The target is an HTH marR-type domain-containing protein from Pseudomonadota.

Target sequence: MPIRSKCACTRVRRAARVLTSLYDEALATTGLTIAQFALLRAVGRLETPNVSELAEEMALERSTLGRNVLVLQRMRLLDVTEGDDLRARRITMTTRAQRLVSSCLPKWEQAQRKVEARLGKEGVSTLFGLLERLEAVT

Starting minibinder sequence: NEEGEEGEEEEEEEEEIEAANLGYQVYELLEAIEKGTSEELWAEVFEQVKGNKKLYDMLLQNLQDHLAEVKDPAAKRKVREYIRELKALQ

Predicted starting complex, target first:
Amino acid sequence: MPIRSKCACTRVRRAARVLTSLYDEALATTGLTIAQFALLRAVGRLETPNVSELAEEMALERSTLGRNVLVLQRMRLLDVTEGDDLRARRITMTTRAQRLVSSCLPKWEQAQRKVEARLGKEGVSTLFGLLERLEAVT
Amino acid sequence: NEEGEEGEEEEEEEEEIEAANLGYQVYELLEAIEKGTSEELWAEVFEQVKGNKKLYDMLLQNLQDHLAEVKDPAAKRKVREYIRELKALQ
């Protein structure tokens, strides 16, 4: 039994790095990282979010999100409406992105199955419930 | 700290853009193979991966994955042909 940190933050950050590697490996043939894939899917769920709405959804600082959006825009995967007020600009997936994300889903599902094989379906459900409790802020 | 917005880091961003672009082109290539119209797109993709190990490996793995799933005999032969052309670059 390995001796591990009792710091919840350290343990969660380690788990996140392990999962990121697992999902990036599964997506390697698609040309997207898990972070890029997740951001594109968040745009799809929110439909036409602005930067603030997307940053809140992703739990990211606005500047970090803005940089990530610019990269995806250079990849021709996101469109951003023109205008002087960046907070009012709307973000949408391109047709190119919709097709690429759809073709990536089977690879993402392979990663999901590896997580389920490690934890079991009940283990995944428990994990998500615990994560929701950690993310809740008064 | 790992983050930097210096000029040297822009090469990593360009590599990410290249990989995403190839990912979409492979999506189109696999559709074109099934339709029997892949030759022009193949030539374009093949030139892009020359001398780029990451893109080469990505393309080869996509074709090998598709070979395992393809049903149409003509499409299967085309996928095998493209895999053989890629391996000849080694």

All structures and effects described here are computed predictions, and none was measured in an experiment.

## Design 1: Y24D

What happens when Y24, in the binder's first helix, becomes aspartate?

Result: The change is predicted to be strongly deleterious, and the starting design remains the current lead. Y24 rests against the target's R96 and R99 and hydrogen-bonds to R99. An acid might seem a natural partner for arginines, but the aspartate variant cannot be placed reliably on the target. Charge probably cannot make up for the lost reach and flat surface of the ring.

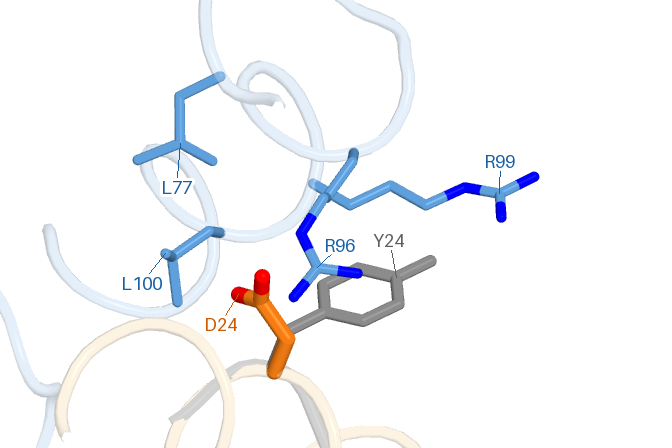
Y24D laid onto the earlier design's pose near target L77, R96, R99 and L100, with the old side chain in gray, the new one in orange and target residues in blue. Each close-up shows one of several predicted models, with close polar atoms joined by dashes; the text counts only contacts that most of the models share.

## Design 2: M58T

Can threonine stand in for M58 in the binder's third helix?

Result: Predicted affinity decreases sharply. M58 lies across the target's T29, T30 and G31, where a helix gives way to a loop. With threonine, the modelled binding position becomes uncertain. A long, flexible, nonpolar side chain can mold itself to such a surface, and short, branched threonine likely falls short of it.

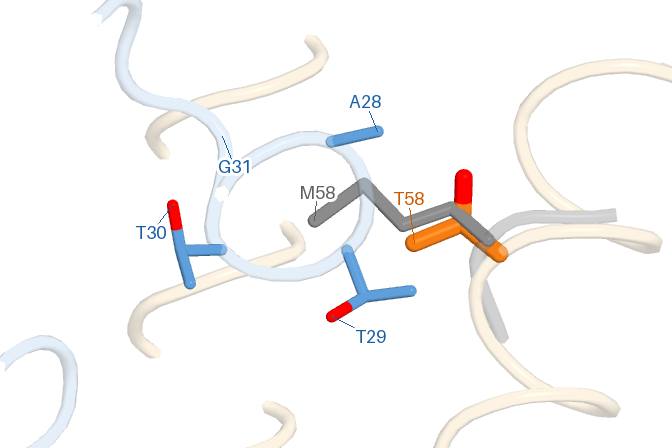
M58T beside target A28, T29, T30 and G31.

## Design 3: M58A

How does alanine fare at the same binder position?

Result: This design also scores far below the current lead, with no dependable binding geometry. Alanine suits a helix and has neither the branch nor the hydroxyl of threonine, so those features are unlikely to be the whole problem. The simpler inference is that both replacements lack the length to cover target T29 through G31.

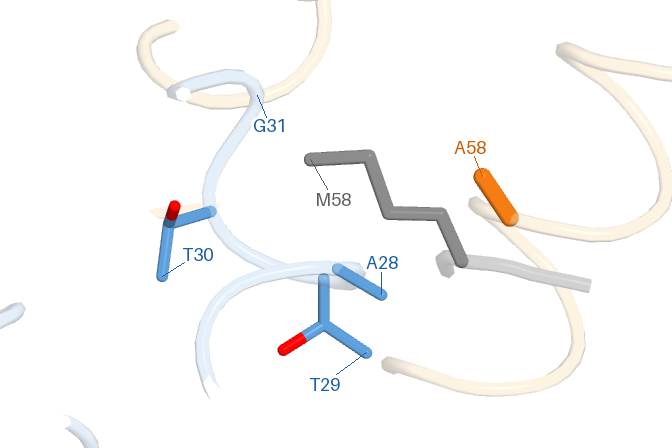
M58A with target residues A28 through G31.

## Design 4: E5S

What does serine do in place of E5, in the loop at the binder's N-terminus?

Result: The change is predicted to be neutral, and the current lead keeps E5. Neither glutamate nor serine stays in contact with the target, so dropping this negative charge has no evident consequence for the interface.

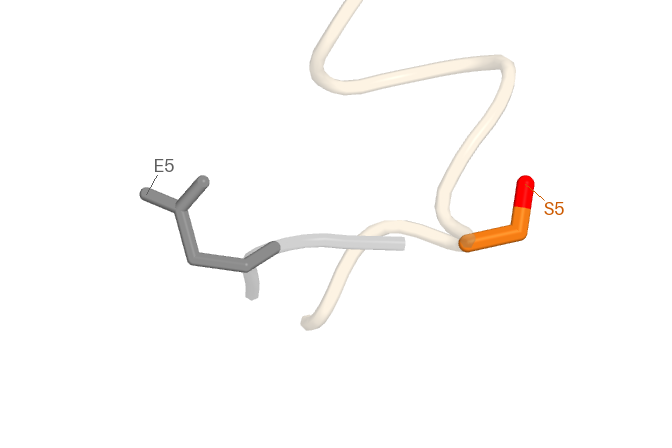
E5S, with the old binder laid onto the new pose and no target residue close enough to draw.

## Design 5: E13D

Does it matter if E13, in the binder's first helix, is shortened to aspartate?

Result: Predicted affinity is essentially unchanged, and E13 stays. The glutamate leans on the target's V71 and forms a salt bridge with its R74. Aspartate gives up the V71 contact but keeps the salt bridge, which suggests that the contact with V71 is dispensable and that either acid can reach the flexible arginine.

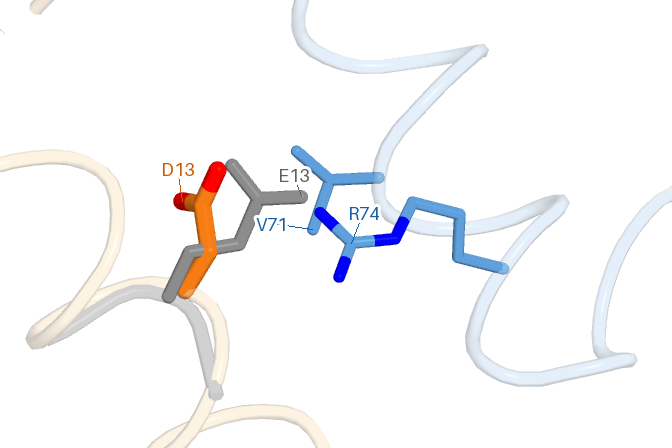
E13D next to target V71 and R74.

## Design 6: E16D

What about the same shortening one helical turn along, at binder E16?

Result: Here it is predicted to weaken binding, so the current lead stands. E16 only brushes the target's G31, Q36, V71 and M75. Aspartate makes similarly faint contacts, with target T33 replacing V71. These small differences do not explain the drop, although aspartate's poorer fit to helices could contribute.

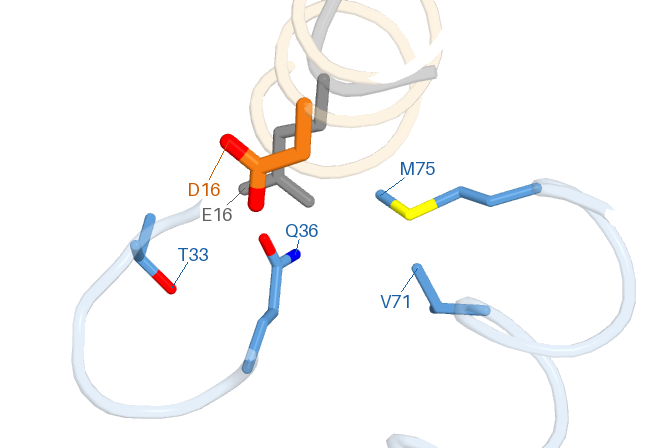
E16D among target T33, Q36, V71 and M75.

## Design 7: E3Q

How does the binder respond when E3, in its N-terminal loop, becomes glutamine?

Result: The design scores about level with the current lead and is not carried forward. Glutamine keeps the shape of glutamate without its charge, and neither residue settles against the target. As with E5, this part of the binder appears to contribute little to recognition.

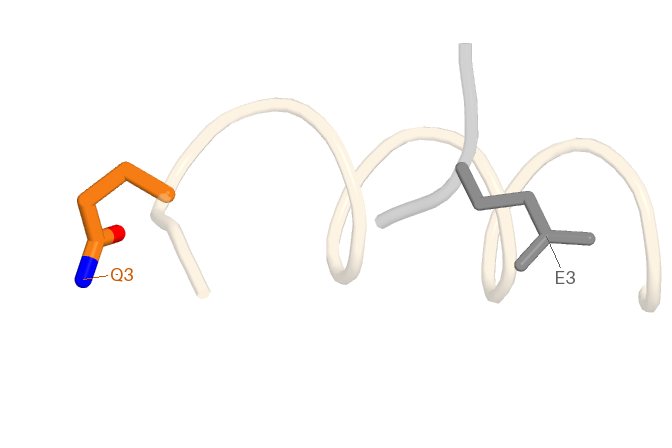
E3Q, with the old binder overlaid on the new pose and no target residue near enough to show.

## Design 8: N62R

What is the effect of arginine in place of N62, in the binder's third helix?

Result: The change is predicted to be very harmful. N62 hydrogen-bonds to the backbone of the target's T29, whereas the arginine variant has no well-defined placement on the target. Arginine can donate hydrogen bonds too, but it is much longer and positively charged, and it may be hard to accommodate so close to the target's main chain.

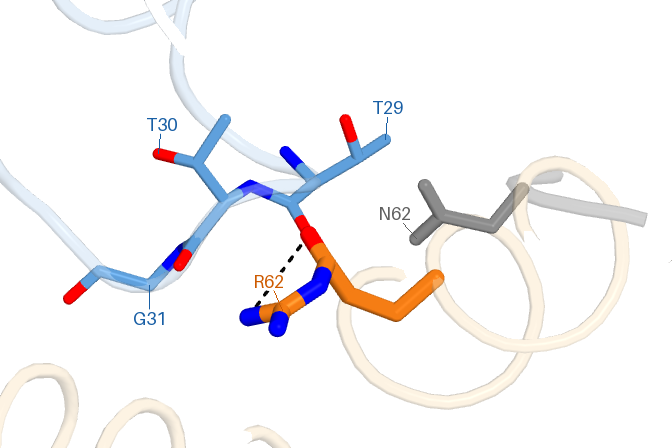
N62R beside target T29, T30 and G31.

## Design 9: Y24Q

Can glutamine take the place of binder Y24?

Result: It is predicted to weaken binding greatly, and the model no longer docks the binder convincingly. Glutamine is longer than aspartate and can form hydrogen bonds, yet it has no aromatic face to offer the target's R96 and R99. Polar character alone does not seem to be enough here.

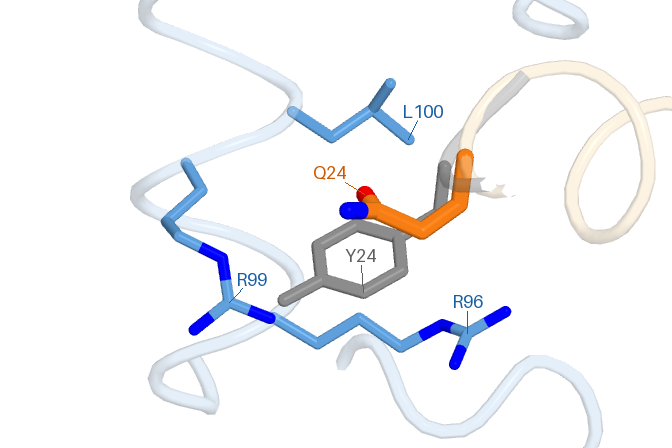
Y24Q near target R96, R99 and L100.

## Design 10: E16I

What if binder E16 becomes a nonpolar isoleucine?

Result: The design scores far below the current lead, and its position on the target is unresolved. The nearby target residues V71 and M75 might look inviting for a hydrophobic side chain, but polar Q36 is there as well. Glutamate's light contacts do not explain so large a loss. Since aspartate also does worse, a long, flexible polar side chain may simply fit this spot best.

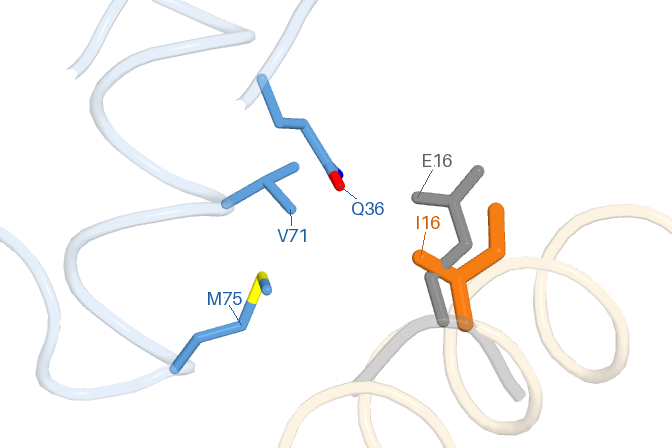
E16I with target Q36, V71 and M75.

## Design 11: N62S

How does serine do at binder position 62?

Result: The change is predicted to be harmless but brings no gain, so N62 stays. Serine only grazes the target's T29, the backbone hydrogen bond disappears, and binder M58 also loses its contact with T29. That hydrogen bond therefore looks optional, and the trouble with arginine more likely comes from its bulk or charge.

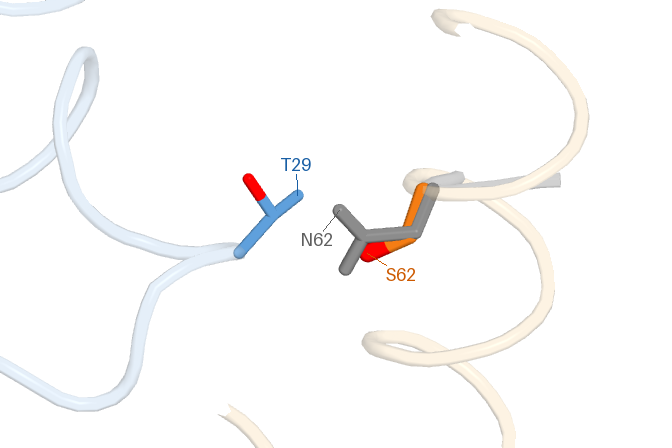
N62S next to target T29.

## Design 12: Y24W

What happens with a different aromatic residue, tryptophan, at binder position 24?

Result: Predicted affinity decreases steeply, and no trustworthy complex emerges. Tryptophan could in principle stack against the target's R96 and R99, but its ring system is wider and its hydrogen-bonding group sits elsewhere. Together with aspartate and glutamine, this points to a site that needs tyrosine's particular combination of shape and polarity.

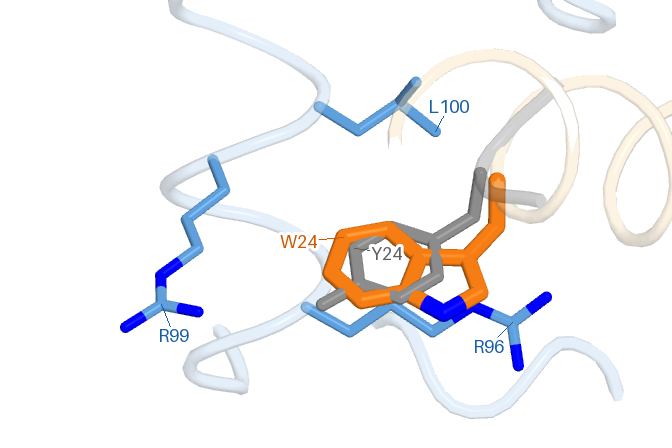
Y24W alongside target R96, R99 and L100.

## Design 13: A20V

What does valine do in place of A20, in the binder's first helix?

Result: The change is predicted to be beneficial, and this design becomes the current lead. Alanine touches only the target's M75. Valine keeps that contact and also reaches target G31 and L77, both in loops. Its extra methyl groups appear to fill a small nonpolar hollow that alanine leaves partly empty, enough to outweigh valine's weaker preference for helices.

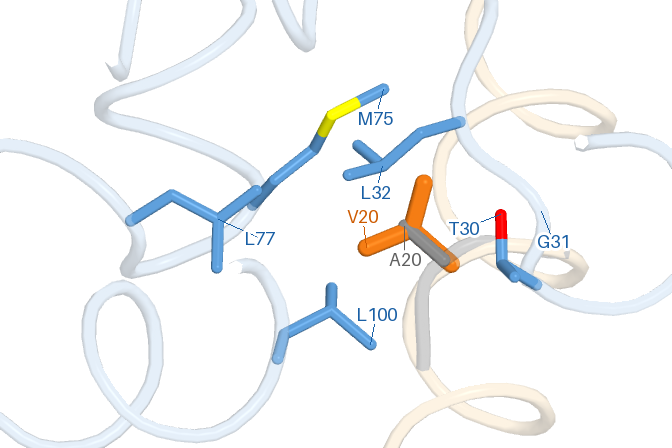
A20V surrounded by target T30, G31, L32, M75, L77 and L100.

## Design 14: Y24Q

With V20 in place, how does glutamine fare at binder position 24?

Result: The design scores far below the current lead, which keeps Y24. Once again, the binding arrangement cannot be predicted with any certainty. The fuller packing one turn away at V20 does not seem to compensate for removing the tyrosine that meets the target's R96 and R99.

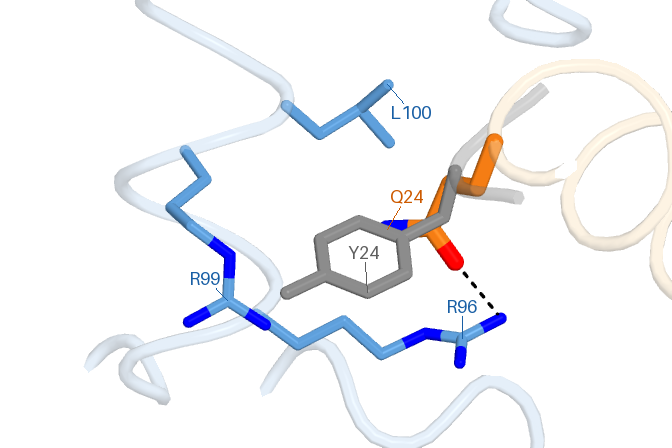
Y24Q in the V20 binder, near target R96, R99 and L100.

## Design 15: L22I

What follows from swapping L22, in the binder's first helix, for its isomer isoleucine?

Result: The swap is predicted to be neutral and is not kept. Neither side chain makes lasting contact with the target. Elsewhere, binder Y24 stops packing against target R99, and binder M58 loses target T29 and T30. The contacts do not explain why this costs so little, but keeping these side chains may matter more than keeping each modelled contact.

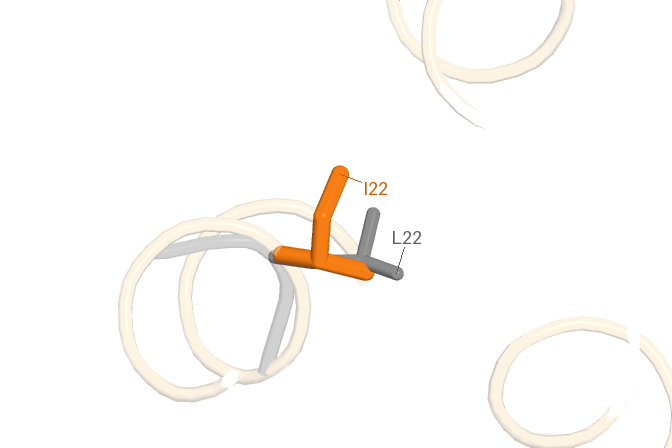
L22I, with no target residue close enough to draw.

## Design 16: G23L

How does leucine do in place of G23, in the binder's first helix?

Result: It is predicted to be severely deleterious. G23 just skims the target's T30 and L100, and with leucine the model finds no credible way to seat the binder. Leucine usually stabilizes a helix better than glycine does, but here the helix probably runs too close to the target to leave room for a large side chain.

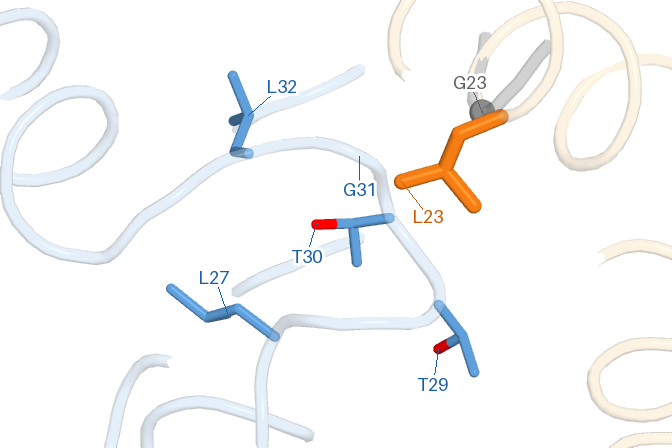
G23L laid onto the earlier design's pose, near target L27, T29, T30, G31 and L32.

## Design 17: N21G

What happens when N21, in the same binder helix, becomes glycine?

Result: Predicted affinity decreases, and the current lead retains N21. Asparagine hydrogen-bonds to the target's R96, while glycine is left with only a glancing contact. The missing bond is a plausible cause, although another glycine so near binder G23 could also loosen the helix.

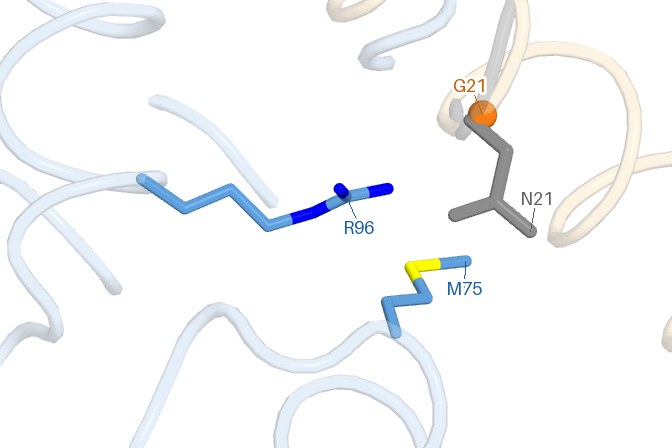
N21G beside target M75 and R96.

## Design 18: Y27I

What is the effect of replacing Y27, in the binder's first helix, with isoleucine?

Result: The change is predicted to strengthen binding, and the current lead now carries A20V/Y27I. Tyrosine sits against the target's R99 and S103. Isoleucine keeps both contacts and adds target L100, while binder E31 gains a salt bridge with target R99. A compact aliphatic side chain likely fits against the leucine better, and removing the ring may let the arginine meet E31. The two effects arrive together, so their shares of the gain are unknown.

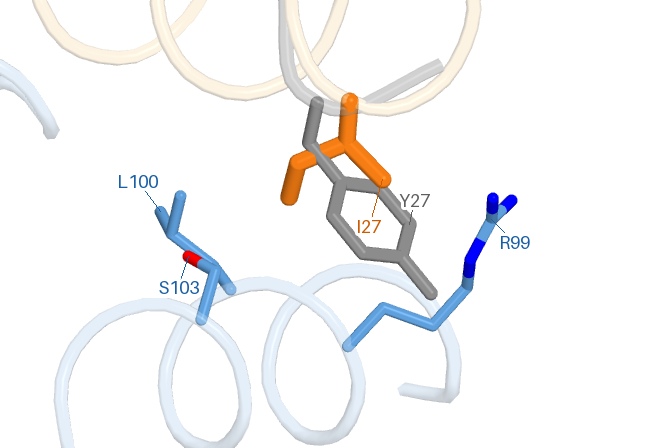
Y27I against target R99, L100 and S103.

## Design 19: Q64K

Does lysine in place of Q64, in the binder's third helix, make a difference?

Result: Predicted affinity holds steady, and Q64 stays. Neither residue engages the target consistently. Both are long, polar and comfortable in a helix, and the added positive charge has no apparent partner across the interface.

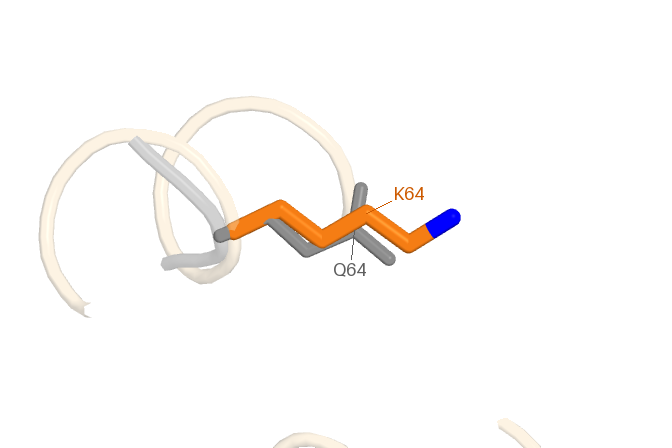
Q64K, with no target residue near enough to show.

## The final design

The best design overall is A20V/Y27I. It scores far above the starting design, and its interface is predicted with confidence.

Final sequence: NEEGEEGEEEEEEEEEIEAVNLGYQVIELLEAIEKGTSEELWAEVFEQVKGNKKLYDMLLQNLQDHLAEVKDPAAKRKVREYIRELKALQ

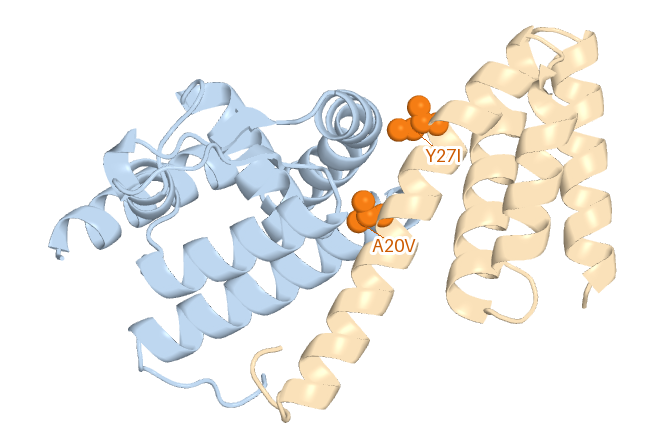
The whole final complex, with the target in pale blue, the binder in pale orange and the changed side chains, V20 and I27, as orange spheres.

## What this target wants

The predictions favor a binder whose first helix runs across the target from R74 and M75 to R96, R99, L100 and S103, while its third helix covers target T29 through G31.

The binder positions that appear to carry the interface are 24 and 58. Position 24 favors tyrosine against target R96 and R99, with aspartate, glutamine and tryptophan all predicted to be far worse. Position 58 favors methionine, probably for its long nonpolar reach. The gains come from modest branched hydrophobic residues: V20 against target G31, M75 and L77, and I27 against target R99, L100 and S103.

Around these, the predictions favor polar partners for the target's basic residues. Either acid at binder position 13 pairs with target R74, and binder N21 hydrogen-bonds to target R96. The final model also has salt bridges from binder E31 to target R99 and from binder D65 to target K107, with binder I17 against target R74 and M75 and binder Q61 against target T29, though none of these binder residues is varied on its own. Binder position 62 accepts a small polar residue, either asparagine or serine.

The predictions argue against bulky side chains at binder positions 23 and 62, short ones at 58, glycine at 21, and aspartate or isoleucine in place of E16. Both E16 and G23 hardly touch the target, so a faint contact does not mean a position is free to change. The changes at binder positions 3, 5, 22 and 64, which make no sustained contact with the target, leave predicted binding about where it is.